Biochemist: The target is a polymerase nucleotidyl transferase domain-containing protein from Acidobacteriota, and the binder is a nanobody, numbered sequentially rather than by an antibody scheme.

Target: MQDFILAKRAEIADLCRKHHVRRLSIFGSAVRGDFDPATSDIDLLVEFSPQQVSGYSKNFWALEDSIVRLFGRKVDLIAEGSIKNPYILRRIQEQRQQLYAA

Starting nanobody: QVQLQESGGGLVQAGGSLRLSCAVSGSIVDINLMGWYRQAPGKQREFVASIFSNGITNYRDSVKGRFTISRDNAKNTVYLQMNSLKPEDTAVYYCNAKGFTDTEPLRVHNYWGQGTQVTVSS

What does the site look like?

Structural biologist: It spans helices, strands and loops, including target W61, D76, I78, S82 and I92. The structures and binding changes all come from computational prediction, not measurement.

Biochemist: Binder L106, in CDR3, rests against target R91, I92 and Q95. If the binder carried L106D, would binding get stronger?

Structural biologist: No, it is predicted to weaken. Aspartate forms a salt bridge with target R91, which apparently cannot repay the lost packing.

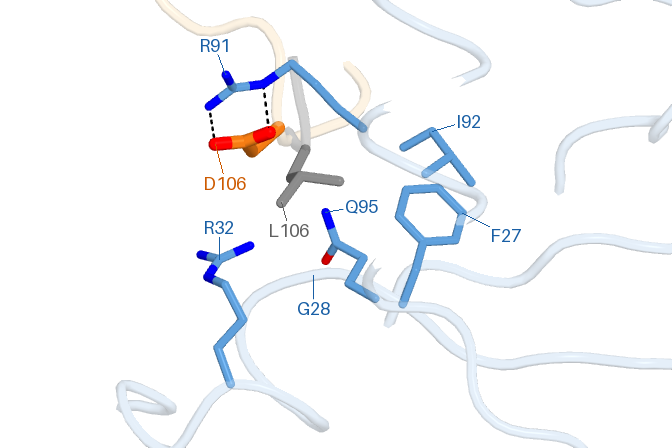
L106D near target R91, I92 and Q95, with the old side chain gray, the new one orange and target residues blue. The close-ups each come from a single predicted structure, whose polar contacts are dashed; a bond that most other predictions lack is treated as absent in the text.

Biochemist: Binder K98, in CDR3, forms salt bridges with target E64 and D76 and touches I78. Can K98R out-bind the incumbent, our best design so far?

Structural biologist: Yes, in the prediction, so K98R is kept. Arginine retains target E64 and I78 and hydrogen-bonds to the L77 backbone, probably helped by its broader hydrogen-bonding tip.

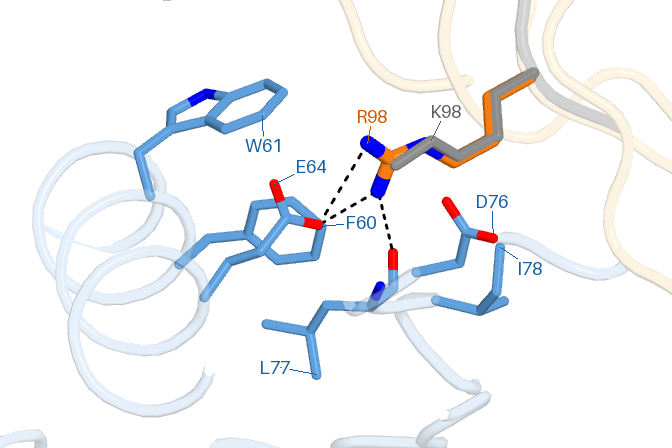
K98R beside target E64, D76, L77 and I78.

Biochemist: Binder D30, in CDR1, touches target I83 and N85 and hydrogen-bonds to the K84 and N85 backbone. Tell me if D30L compromises binding.

Structural biologist: Yes, predicted binding suffers badly, and no reliable pose emerges. Leucine's side chain cannot make those hydrogen bonds, which may anchor the loop.

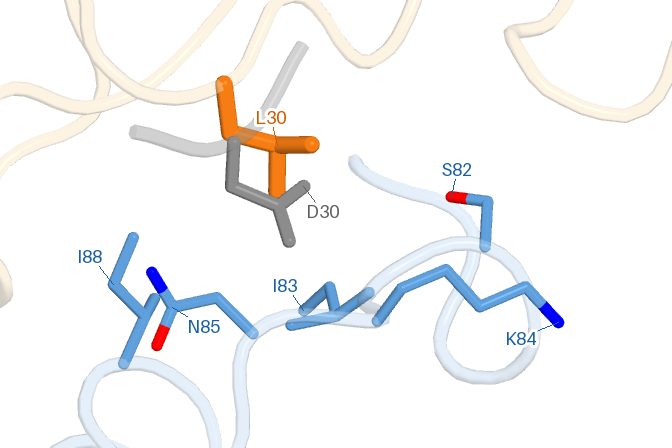
D30L beside target I83, K84 and N85.

Biochemist: Binder N58, in CDR2, contacts target S57 and W61. Is this binder improved by N58I?

Structural biologist: It appears so in the model, and N58I joins the incumbent. Isoleucine keeps both contacts and adds target F60, while binder framework residue F47 meets target W61. A nonpolar side chain probably suits this aromatic patch.

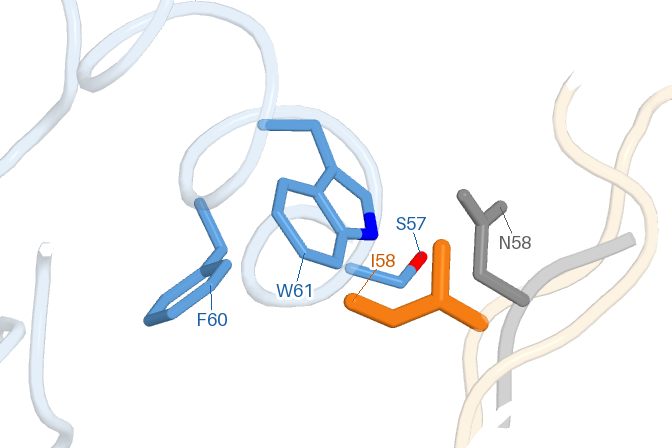
N58I beside target S57, F60 and W61.

Biochemist: Binder N32, in CDR1, touches target I78 and S82 and hydrogen-bonds to the A79 and S82 backbone. Would N32R strengthen binding?

Structural biologist: No, predicted binding weakens sharply. The mutant cannot be placed with confidence; arginine may simply be too large here.

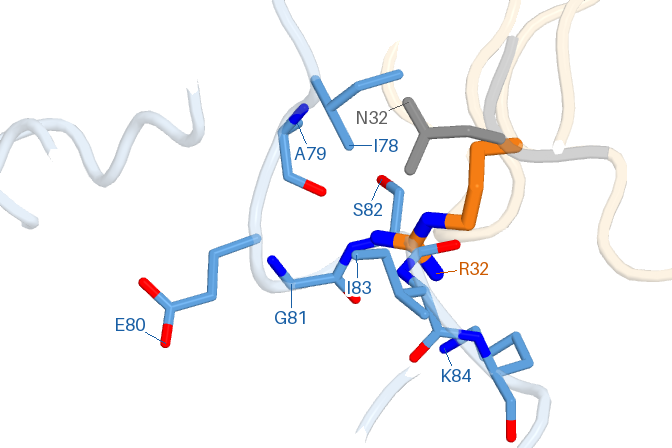
N32R, laid onto the earlier design's pose, near target I78, A79 and S82.

Biochemist: Binder F100, in CDR3, nestles among target F27, I78, I88 and I92. Can F100V out-bind the incumbent?

Structural biologist: No, it is predicted to fall far short. Valine reaches only target I88, suggesting that this hydrophobic surface needs the large ring.

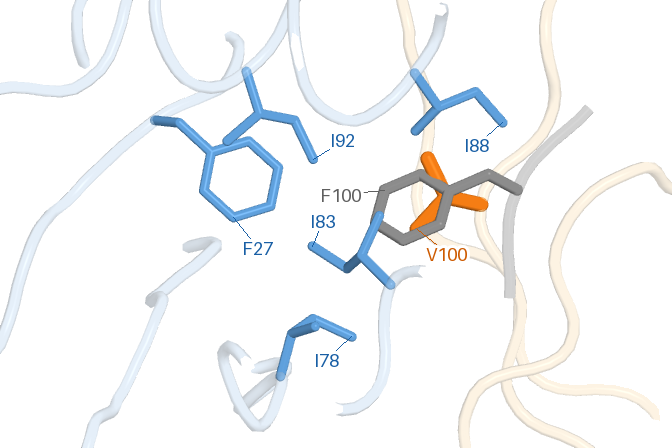
F100V among target F27, I78, I88 and I92.

Biochemist: Binder V29, in CDR1, touches target I88. Tell me if V29F compromises binding.

Structural biologist: Yes, modelled binding is compromised. Phenylalanine keeps target I88 and adds N85, so the contacts don't explain the decline.

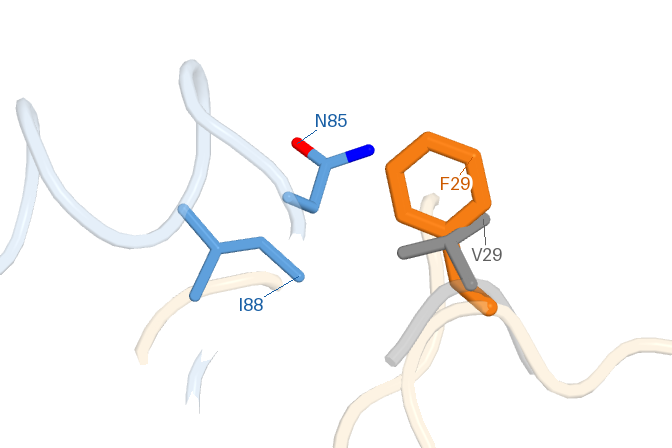
V29F beside target N85 and I88.

Biochemist: Back to binder L106, against target R91, I92 and Q95. Is the binder improved by L106Y?

Structural biologist: It appears not; computed binding worsens. The tyrosine hydrogen-bonds to target R91 and, through its backbone, to target R32, but loses I92. That nonpolar contact may matter more.

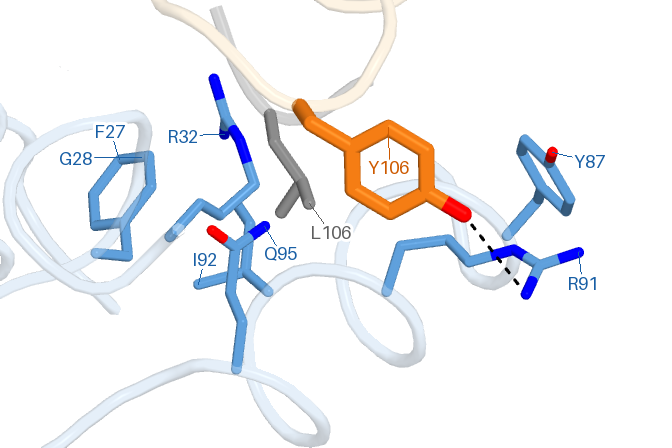
L106Y near target R32, R91, I92 and Q95.

Biochemist: Binder V108, in CDR3, lies against target F27, D43, D76 and I78. With V108R, would binding get stronger?

Structural biologist: No, it is expected to weaken instead. Arginine gains a salt bridge with target D76 but loses F27 and D43, and binder N32 loses its hydrogen bonds to the target backbone. Compact valine probably fits better.

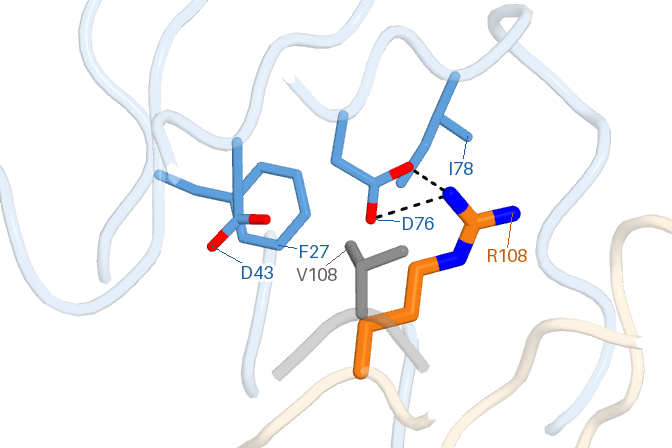
V108R among target F27, D43, D76 and I78.

Biochemist: Binder R98 now touches target W61 and I78, pairs with E64 and D76, and bonds to the L77 backbone. Can R98P out-bind the incumbent?

Structural biologist: No, it falls far short in the prediction, with no trustworthy pose. Proline lacks the charge and reach for those interactions and might also distort CDR3.

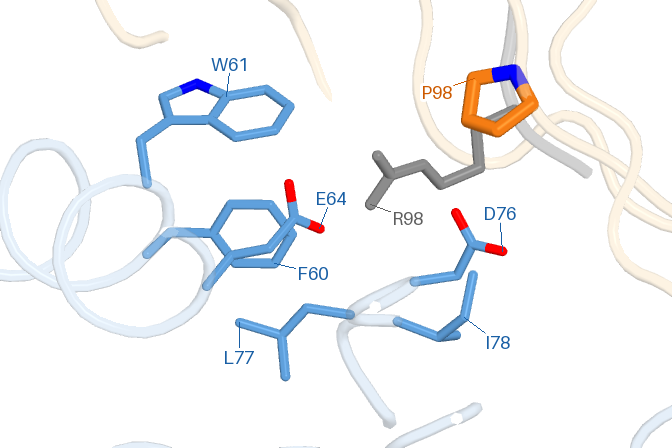
R98P, laid onto the earlier design's pose, near target E64, D76 and L77.

Biochemist: Tell me if L106Q compromises binding, given the binder leucine's contacts with target R91, I92 and Q95.

Structural biologist: Yes, predicted binding drops. Glutamine keeps target R91 and Q95 but, like aspartate and tyrosine, misses I92, again suggesting that this contact matters.

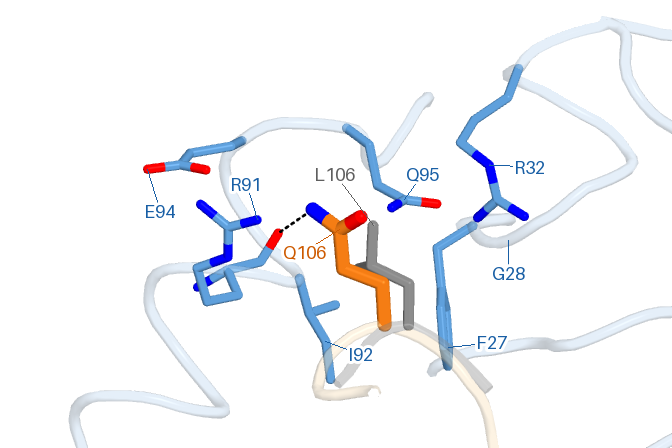
L106Q near target R91, I92 and Q95.

Biochemist: Binder F52, in CDR2, contacts target Y56, F60, A79 and S82. Is the binder improved by F52H?

Structural biologist: It appears not; modelled binding worsens. Histidine retains only target F60, and is probably too small and polar to cover this patch.

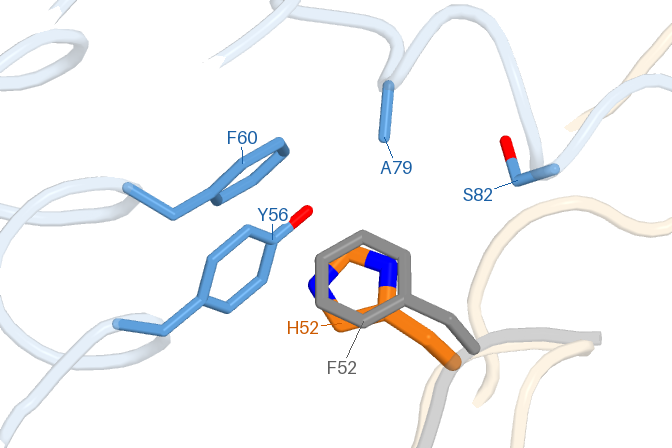
F52H among target Y56, F60, A79 and S82.

Biochemist: Binder N32 still touches target I78 and S82 and bonds to the A79 and S82 backbone. Would N32L make binding stronger?

Structural biologist: No, it is predicted to be much weaker. Leucine touches target I78, S82 and I83, but binder D30, L33 and F47 each lose a contact. Its bulk may shift the surrounding interface.

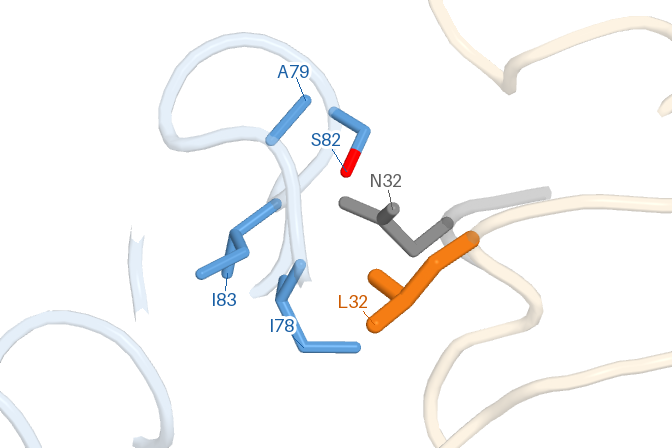
N32L beside target I78, A79, S82 and I83.

Biochemist: Can N32S, replacing that same asparagine and its bonds to the target backbone, out-bind the incumbent?

Structural biologist: Yes, the model says it can, and N32S is carried forward. Serine touches only target S82, without those hydrogen bonds, while binder I58 gains target Y56. A smaller residue may let its neighbours settle better.

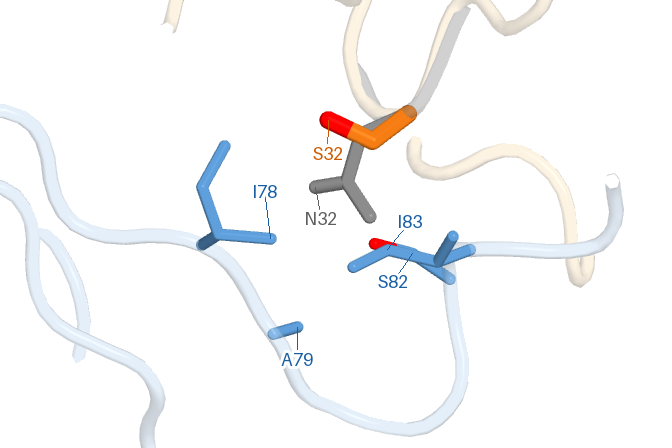
N32S beside target I78, A79, S82 and I83.

Biochemist: Binder S53, in CDR2, hydrogen-bonds to the target's S82 backbone and touches K84. Tell me if S53E compromises binding.

Structural biologist: Yes, computed binding declines. Glutamate forms a salt bridge with target K84 but loses the backbone bond, and binder F52, I58 and R98 each shed a contact. Short serine seems the better fit.

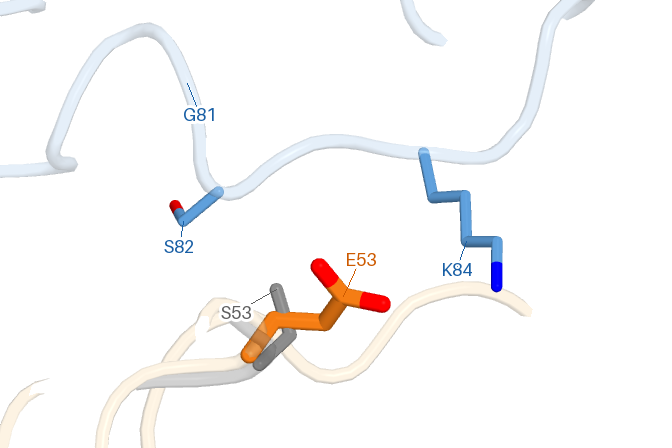
S53E beside target G81, S82 and K84.

Biochemist: Binder S32 touches just target S82. Is the binder improved by S32Y?

Structural biologist: It appears not; predicted binding worsens greatly. Tyrosine adds target I78, but binder L33 loses target F60 and W61, and binder F52 loses target Y56. The ring plausibly pushes them away.

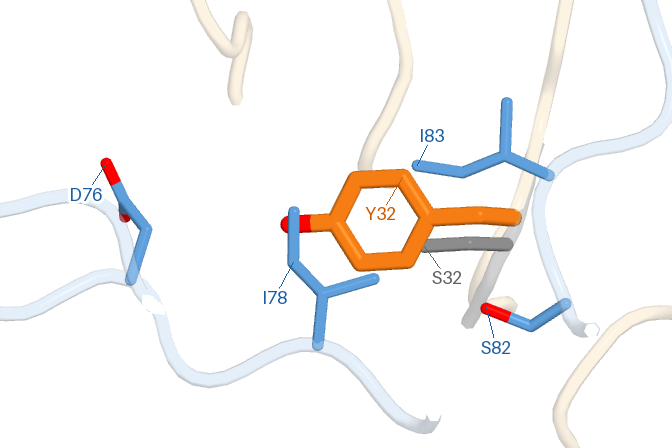
S32Y near target I78, S82 and I83.

Biochemist: Binder I58 lies against target Y56, S57, F60 and W61. If the binder carried I58E, would binding strengthen?

Structural biologist: No, it weakens in the model. Glutamate touches target S57 and K58 but none of the aromatic residues, supporting a nonpolar preference here.

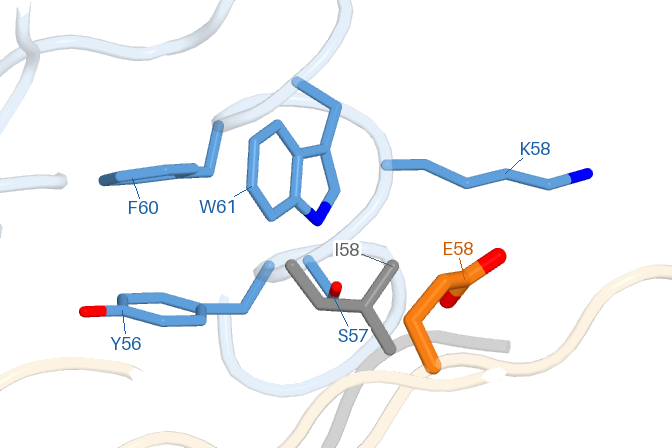
I58E near target Y56, S57, K58, F60 and W61.

Biochemist: Can S32D, replacing the binder serine against target S82, out-bind the incumbent?

Structural biologist: No, this mutant is predicted to fall far short. Aspartate touches target I78 and S82, while binder L33 again loses target F60 and W61. Similarly sized asparagine is tolerated, so charge probably matters as well as bulk.

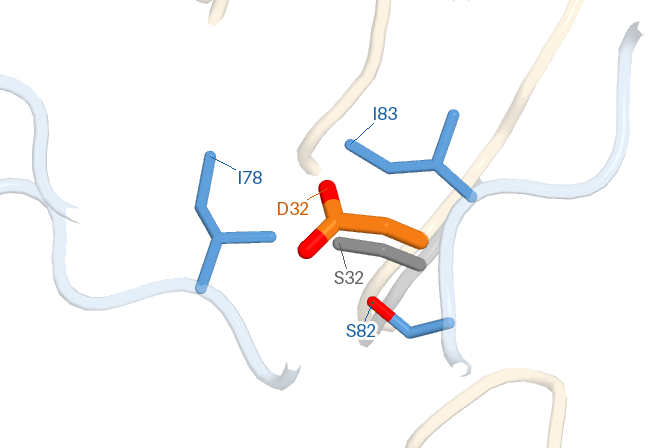
S32D beside target I78, S82 and I83.

Biochemist: Which design comes out best overall?

Structural biologist: The one carrying the mutations K98R, N58I and N32S. Its predicted binding is far better than the starting nanobody's, and its interface is modelled with confidence.

Final nanobody: QVQLQESGGGLVQAGGSLRLSCAVSGSIVDISLMGWYRQAPGKQREFVASIFSNGITIYRDSVKGRFTISRDNAKNTVYLQMNSLKPEDTAVYYCNARGFTDTEPLRVHNYWGQGTQVTVSS

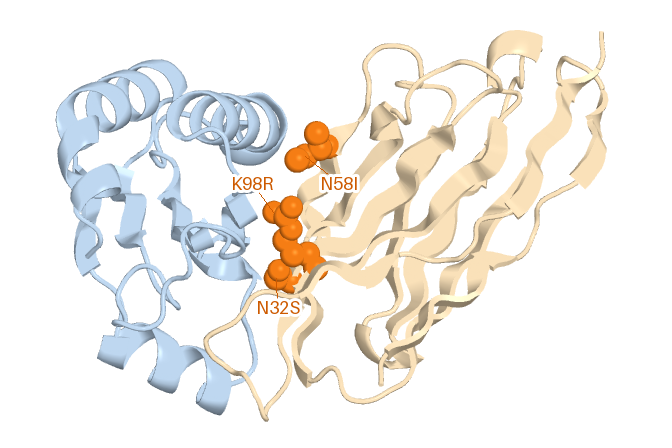
The final complex, with the target pale blue, the binder pale orange and the side chains changed by N32S, N58I and K98R as orange spheres.

Biochemist: So what does this target want from a binder?

Structural biologist: The predictions favor nonpolar packing in two areas. Binder F52 and I58, alongside L33 and F47, cover the target's aromatic Y56, F60 and W61. In CDR3, a large ring at 100, leucine at 106 and compact valine at 108 cover target F27, I78, I88 and I92. Nearby, valine is preferred to phenylalanine at binder 29.

They also favor polar side chains that reach the target's backbone: aspartate at binder 30, serine at 53 and arginine at 98, which also pairs with target E64 and D76. Binder 32 does best small and uncharged, as serine.

The changes to avoid are bulk or charge at binder 32, leucine at 30, proline at 98 and a smaller side chain at 52 or 100. Trading existing packing or a backbone hydrogen bond for a new salt bridge is also disfavored, as at binder 53, 106 and 108.